Refining a nanobody against a DUF1573 domain-containing protein

The target is a DUF1573 domain-containing protein from uncultured Alistipes sp., or possibly one domain of it: MKILPIVLLAVLTACGSRTEKAGVPEEAAAGGRIVAMSDSVRSDTVDLGTIRPGEIIRRDLRLHNGYGVPMVILSVTTSCGCTSVEFDRKPIPAGEDAAFSFRFDSRGFTGYQLKKITLKTSASAEPYALMVTGEIVE

The starting nanobody, numbered sequentially along its chain: QVQLQESGGGLVQPGGSLRLSCAASGSTYSIYLMGWYRQAPGKQRELVAAIDIDGGTYYADSVKGRFTISRDNAKNTVYLQMNSLKPEDTAVYYCTAVDLERKKMYWGQGTQVTVSS

Folding the sequences together gives this model.
């Protein structure tokens, strides 16, 4: 004689996020600025504004593929080791965005700052230049 | 130490041209980027153009097609050819050089460019 078990499945499908995630602005959560890339748009500038000495500044960007073909980021070169980058190595479909982040380590620097991030892509023989500017104020 | 010496500023009529020069001297071995900033009265200093050691260039949108930056690496000299000048190009133009090993930017004293009839 088999005893039939009572299957009480709690509907816990809403066991999700805490309320602390509510209210995050979309532009802040998306990492902010779109950087357009195409044969006609070969550069952009990111202004870090005022930087406190020794601060490590992170910026999260979205690279927009405006080349009309799939884009692979082949290499990224920075003008100094004070700047590091994170990017996706997968192809970026035409018309789509990809995450790109950089960090600037301000330790040992003073005053106005100008850095260059160079992206070489599969979509153009011409590199793309992202200029990073800011001012370290003591 | 690096010293920057600008030249070539002045007064021109709208539509005119000027060529700025900036010679870098001193211990320049770690300079990897040179460029031009400008500052109009009551405005913040803005990047106008930059050139790296490999000849890669950048231009602000407001000057694209009118200004050309070039570099003579043998002379450690940067040039800014400014064509089709407008009254809104009136500013003090500062040459700058970015030093990797010293972790700072050097500035010239500035040269005045005035576009006025």
């Amino acid at each position: 004689m088999k005893i039939l078990p009572i299957v009480l499945l709690a509907v816990l499908t809403a066991c999700g996020s805490r309320t602390e995630k509510a209210g995050v602005p979309e532009e802040a959560a998306a990492g902010g600025r779109i950087v357009a890339m195409s044969d006609s748009v070969r550069s952009d500038t990111v202004d870090l504004g005022t930087i406190r000495p020794g601060e490590i500044i992170r910026r999260d960007l979205r690279l927009h593929n405006g080349y009309g073909v799939p884009m692979v980021i082949l290499s990224v070169t920075t003008s100094c080791g004070c700047t590091s980058v994170e990017f996706d190595r997968k192809p970026i479909p035409a018309g789509e965005d990809a995450a790109f982040s950089f960090r600037f380590d301000s330790r040992g620097f003073t005053g106005y700052q100008l850095k260059k991030i160079t992206l070489k892509t599969s979509a153009s023989a011409e590199p793309y230049a992202l200029m990073v500017t800011g001012e370290i104020v003591e | 130490q690096v010293q920057l010496q600008e030249s070539g500023g002045g007064l021109v009529q709208p539509g005119g041209s000027l060529r700025l020069s900036c010679a870098a001297s001193g211990s320049t071995y770690s300079i990897y980027l040179m460029g031009w900033y400008r500052q109009a009265p009551g405005k913040q200093r803005e990047l106008v153009a930059a050139i790296d050691i490999d000849g890669g260039t950048y231009y602000a949108d407001s000057v694209k097609g009118r200004f050309t930056i070039s570099r003579d690496n043998a002379k450690n000299t940067v040039y800014l050819q400014m064509n089709s000048l407008k009254p809104e190009d009136t500013a003090v133009y500062y040459c700058t050089a970015v030093d990797l090993e010293r972790k700072k930017m050097y500035w010239g004293q500035g040269t005045q460019v005035t576009v006025s009839s």

All structures and binding outcomes here are computer predictions, not measurements.

Is Tyr58→His, in the binder's CDR2, a favourable swap? Yes, predicted binding improves greatly. Tyr58 rests against the target's Ser43 and Met131 and hydrogen-bonds to Thr45. The smaller histidine keeps that packing and bonds to Ser43 instead. The pose shifts, loosening CDR3 contacts but adding framework hydrogen bonds: binder Tyr37 to the target's Gln113 backbone, and binder Gln44 to the target's Thr50 and Glu135. This candidate becomes the reference, the design on which swaps are made until another beats it.

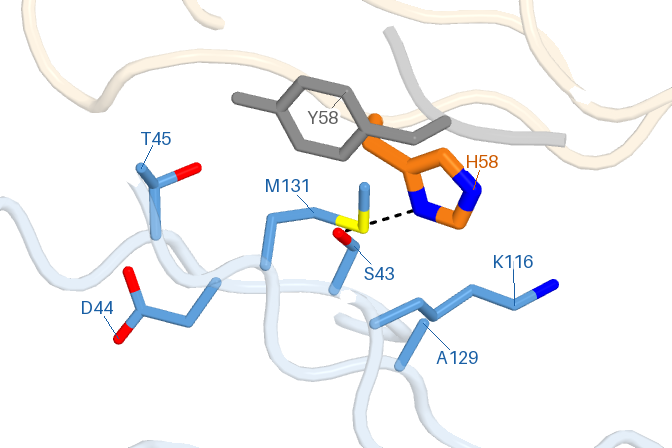
Tyr58→His near the target's Ser43, Thr45 and Met131, with the old side chain gray, the new one orange and target residues blue. The close-ups each come from a single predicted structure, whose polar contacts are dashed; some don't hold up in repeat predictions, and the text doesn't count them.

Is binding lower or higher after Val98→Ile in CDR3? Lower, in the prediction. Both side chains lie against the target's Leu114, but binder Tyr37 loses its bond to the target's Gln113 backbone. The extra carbon may crowd the interface.

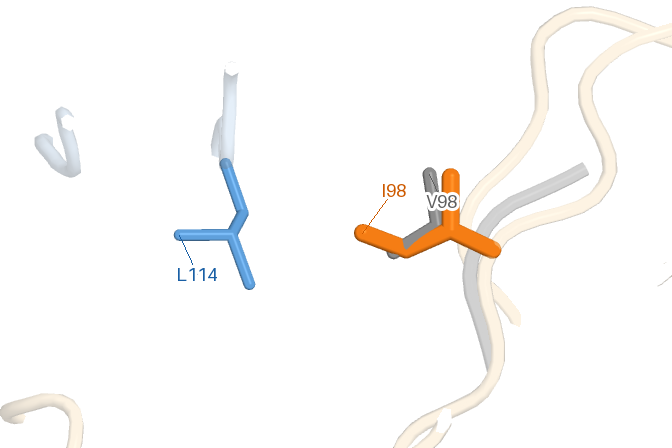
Val98→Ile beside the target's Leu114.

What happens to binding if Met105→Trp is introduced in CDR3? Predicted binding falls sharply, and no reliable complex emerges. Methionine lies along the target's Tyr112, Gln113 and Leu114, a fit that a broad, rigid ring probably cannot copy.

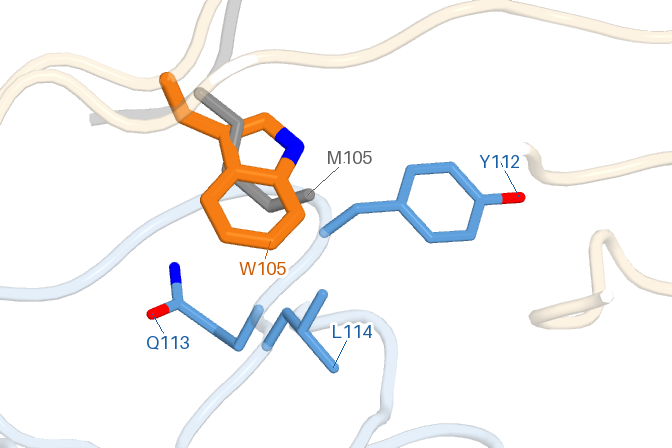
Met105→Trp overlaid on the earlier pose, by the target's Tyr112, Gln113 and Leu114.

What's the verdict on Val98→Ala? Neutral: modelled binding is about the same. Alanine only grazes the target's Leu114, and the pose moves. Hydrogen bonds from binder Tyr37 and Gln44 go, while binder Tyr32 forms new ones to the target's Lys115 and Leu114 backbone, perhaps compensating. The reference keeps valine.

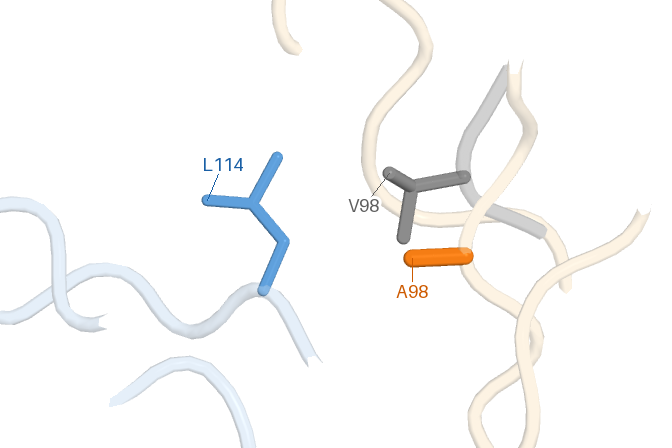
Val98→Ala beside the target's Leu114.

Does Met105→Lys improve binding? No, predicted binding is much worse, with no dependable placement on the target. Lysine is flexible like methionine, but presumably brings an unwelcome charge to the largely nonpolar contact along the target's Tyr112 to Leu114.

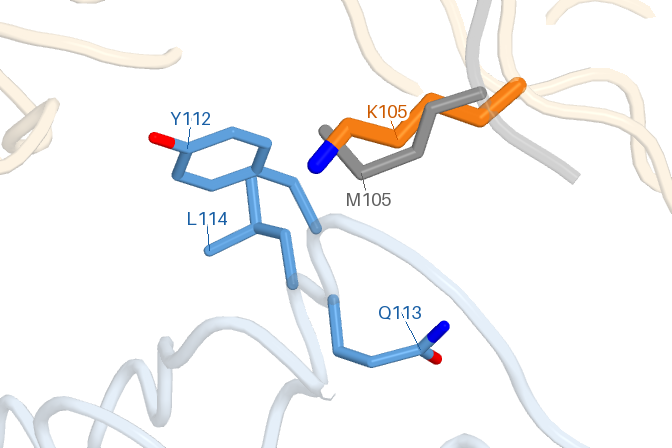
Met105→Lys overlaid on the earlier pose, by the target's Tyr112, Gln113 and Leu114.

Would replacing the reference with an Asp52→Glu candidate be an improvement? No, it is a large predicted setback. Asp52, in CDR2, forms a salt bridge with the target's Lys116. Glutamate keeps the charge, yet the complex can no longer be modelled with confidence, suggesting that its longer reach misplaces the acid group.

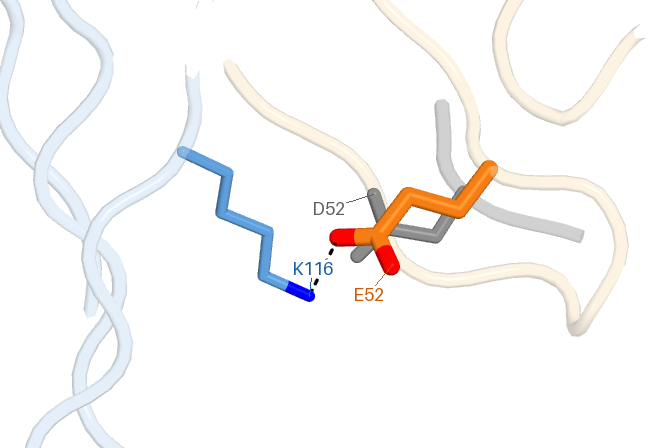
Asp52→Glu near the target's Lys116.

Is His58→Ser a favourable change? No, it is strongly unfavourable in the model. Serine still touches the target's Met131 and hydrogen-bonds to Thr45 and the Asp44 backbone, but gives up histidine's contacts with Ser43. Binder Leu33 and Ala50 gain some packing, which apparently cannot make up for the missing ring.

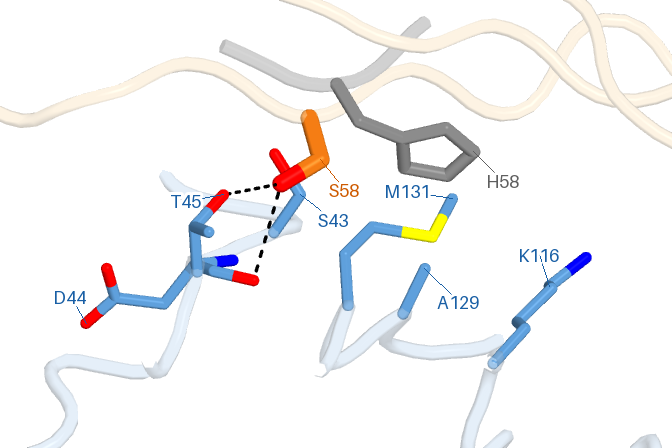
His58→Ser near the target's Ser43, Asp44, Thr45 and Met131.

Is binding lower or higher after Asp52→Tyr? Neither; it is predicted to be essentially the same. The salt bridge gives way to a ring lying against the target's Lys116, Ala129 and Met131. Binder His58 gains contacts while several framework hydrogen bonds disappear. Packing can apparently stand in for charge here, but the reference keeps aspartate.

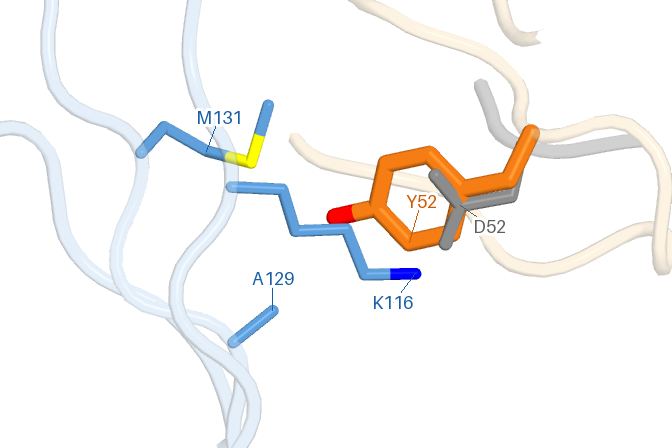
Asp52→Tyr near the target's Lys116, Ala129 and Met131.

What happens with Leu33→Asn in CDR1? Predicted binding drops steeply, leaving no convincing bound arrangement. Leucine makes a hydrophobic contact with the target's Leu114, and the similarly sized but polar asparagine probably suits those surroundings poorly.

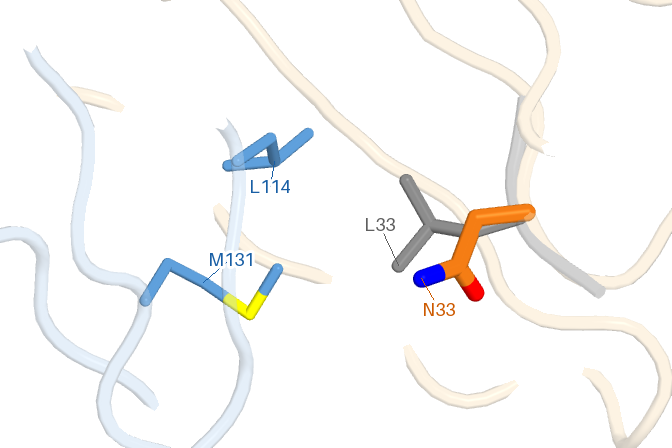
Leu33→Asn overlaid on the earlier pose, by the target's Leu114 and Met131.

What's the verdict on Leu33→Tyr? Very unfavourable, with much weaker predicted binding. Tyrosine leaves the target's Leu114 for Ser79 and Lys116, and binder Tyr37 and Gln44 lose their bonds to the target's Gln113 and Glu135. The ring may be too large for leucine's place.

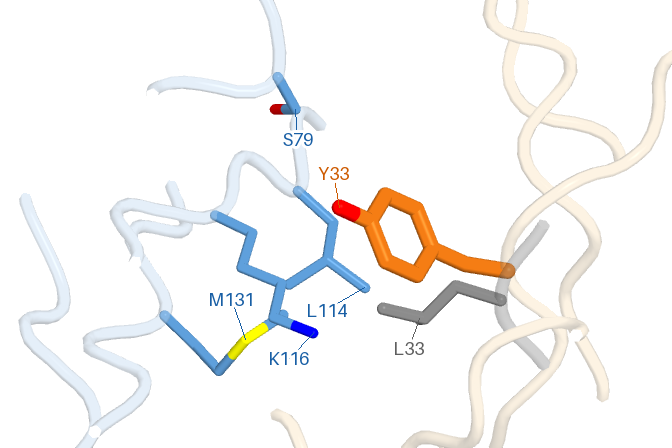
Leu33→Tyr among the target's Ser79, Leu114 and Lys116.

Does Leu33→Phe improve binding? No, modelled binding is far worse. Phenylalanine keeps the contact with the target's Leu114 and adds Lys116 and Met131. CDR3 gains contacts too, though binder His58 stops packing against the target's Ser43. These contacts do not readily explain the loss, but the position seems to need leucine's shape as well as its hydrophobicity.

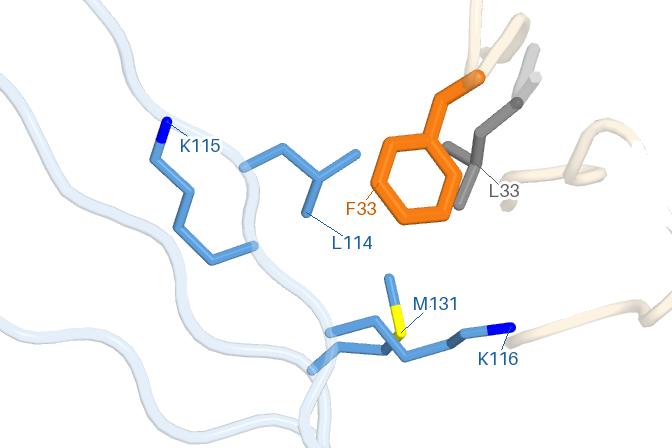
Leu33→Phe among the target's Leu114, Lys116 and Met131.

Would a His58→Phe candidate improve on the reference? No, it is a predicted setback. The ring covers the target's Ser43, Asp44 and Met131 but cannot hydrogen-bond. The pose changes, adding packing elsewhere while breaking hydrogen bonds from binder Tyr37 and Gln44. Taken with the serine result, this suggests the site prefers a ring that is also polar.

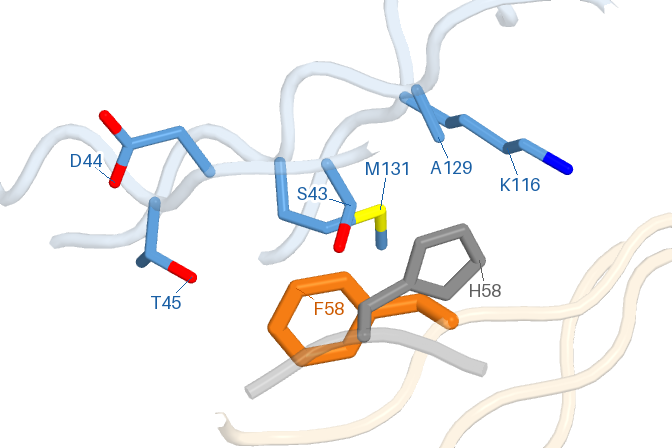
His58→Phe near the target's Ser43, Asp44 and Met131.

Is Lys103→Thr, in CDR3, a favourable swap? Yes, predicted binding improves. The lysine has no lasting contact in the reference, whereas threonine settles against the target's Phe109. A short, uncharged side chain plausibly suits that aromatic neighbour better. This candidate becomes the reference.

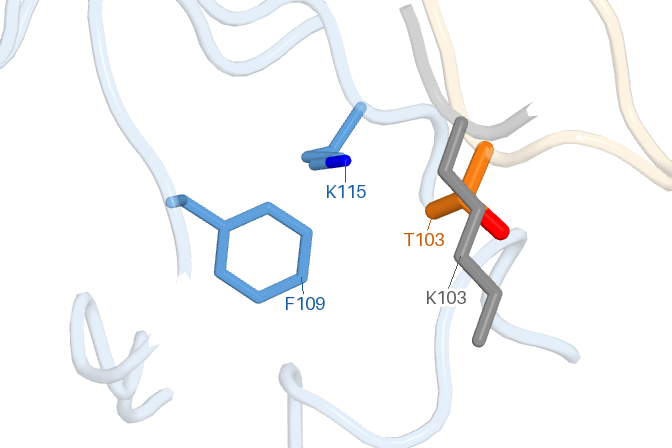
Lys103→Thr near the target's Phe109 and Lys115.

Is binding lower or higher after Tyr59→Gly in CDR2? Higher, by prediction. The tyrosine has no consistent target contact, and glycine only brushes the target's Ser43. The benefit looks indirect: binder Tyr32 and Leu33 now reach the target's Lys116, and Leu33 also meets Met131, perhaps because a more flexible backbone lets the binder settle. This candidate is the new reference.

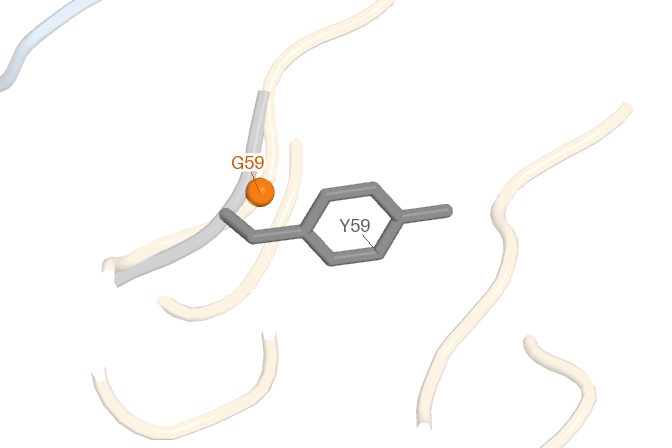
Tyr59→Gly, with no target residue close enough to be drawn.

What happens with Tyr32→Gly in CDR1? Predicted binding stays about level. The ring's contacts with the target's Ser79 and Lys116 vanish, and binder Leu33 and Leu100 lose touch with the target's Leu114 and Ser79, respectively. The contacts do not explain why this costs so little. Tyr32 stays in the reference.

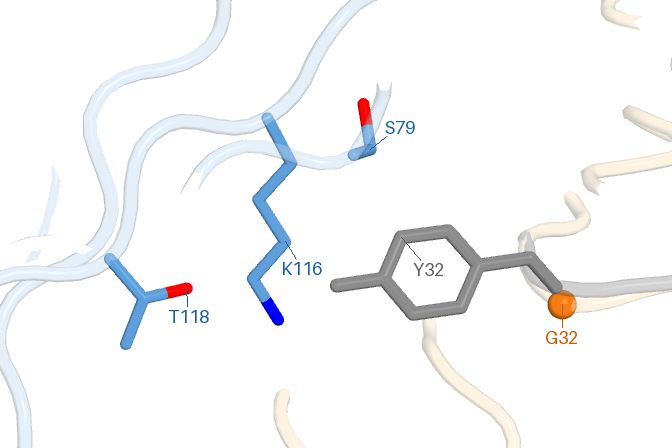
Tyr32→Gly near the target's Ser79, Lys116 and Thr118.

What's the verdict on His58→Tyr, which restores the starting residue? Strongly unfavourable for predicted binding. Histidine by now lies along the target's Ser43 to Thr45 and Met131, hydrogen-bonding to Ser43 and Thr45. Tyrosine trades the Asp44 and Thr45 contacts for Ala129 and Lys116, and bonds to the latter instead. Binder Lys64 also loses its bond to the target's Ser43 backbone. Tyrosine's polar group probably reaches too far.

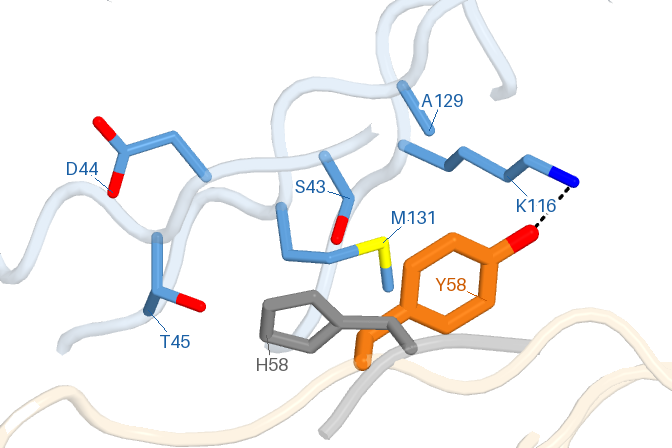
His58→Tyr among the target's Ser43, Thr45, Lys116, Ala129 and Met131.

Does Val98→Ile improve binding in the current reference? No, this time the predicted loss is large. Isoleucine still meets the target's Leu114, but binder Tyr37 again loses its backbone partner, and binder Leu33 parts from the target's Lys116 and Met131. Since alanine was tolerated earlier despite the same Tyr37 loss, crowding is the likelier cause.

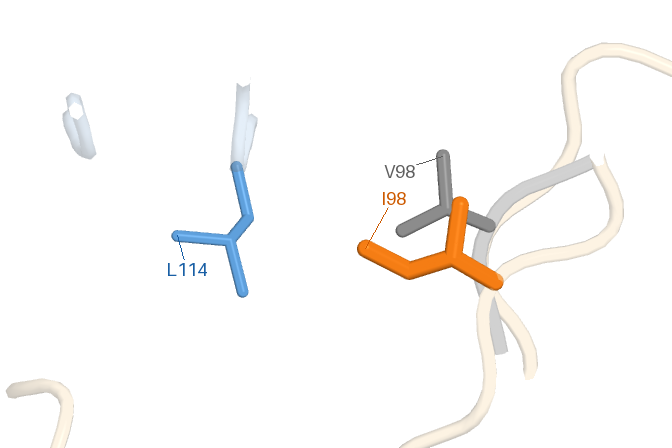
Val98→Ile beside the target's Leu114.

Would an Asp52→Asn candidate improve on the reference? No, it is a major predicted setback, with no trustworthy docked structure. Asparagine has aspartate's size but cannot form the salt bridge with the target's Lys116, and presumably lacks the broad packing that tyrosine offered in exchange.

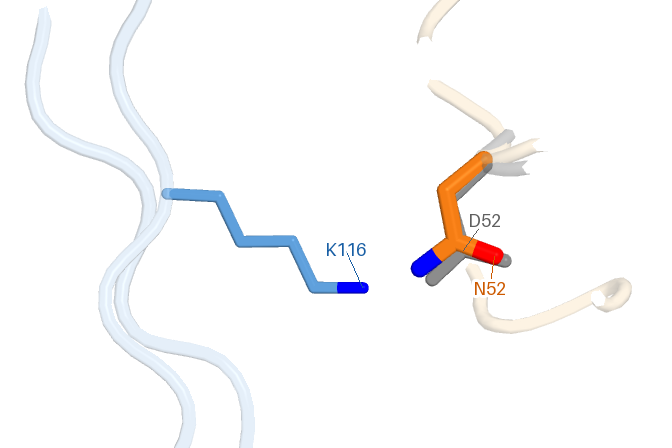
Asp52→Asn overlaid on the earlier pose, near the target's Lys116.

The best design carries Tyr58→His, Lys103→Thr and Tyr59→Gly, and has a confidently modelled interface and far better predicted binding than the start: QVQLQESGGGLVQPGGSLRLSCAASGSTYSIYLMGWYRQAPGKQRELVAAIDIDGGTHGADSVKGRFTISRDNAKNTVYLQMNSLKPEDTAVYYCTAVDLERTKMYWGQGTQVTVSS

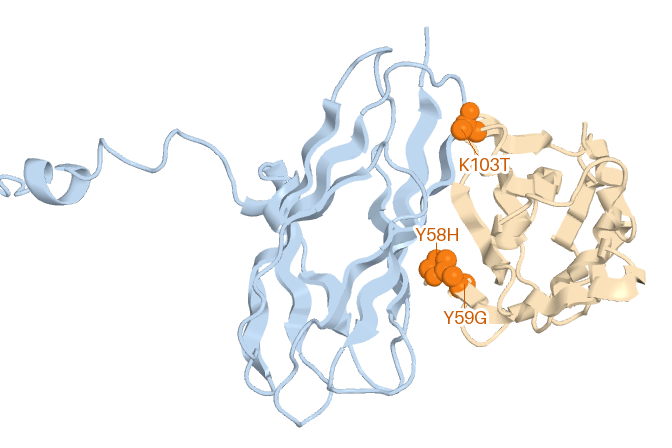
The whole final complex, with the target pale blue, the binder pale orange and side chains that differ from the start as orange spheres.

The predictions favour nonpolar side chains of the right size around the target's Tyr112 to Leu114 and Met131: leucine at binder position 33, methionine at 105, and valine or alanine at 98. Against the target's Ser43 to Thr45, they favour histidine at binder position 58, a compact ring that can hydrogen-bond. Opposite the target's Lys116, binder position 52 does well with aspartate's short acid or, about equally, tyrosine's packing. Binder Tyr37, Gln44, Arg45, Leu47, Lys64 and Trp107 add framework contacts, though none is tested by a swap.

At the edges, the predictions favour glycine at binder position 59 and threonine at 103, although the threonine's contact with the target's Phe109 is not evident in the final complex. Binder Tyr32 appears dispensable. The choices to avoid are aromatic rings or asparagine at 33, tryptophan or lysine at 105, isoleucine at 98, glutamate or asparagine at 52, and serine, phenylalanine or tyrosine at 58.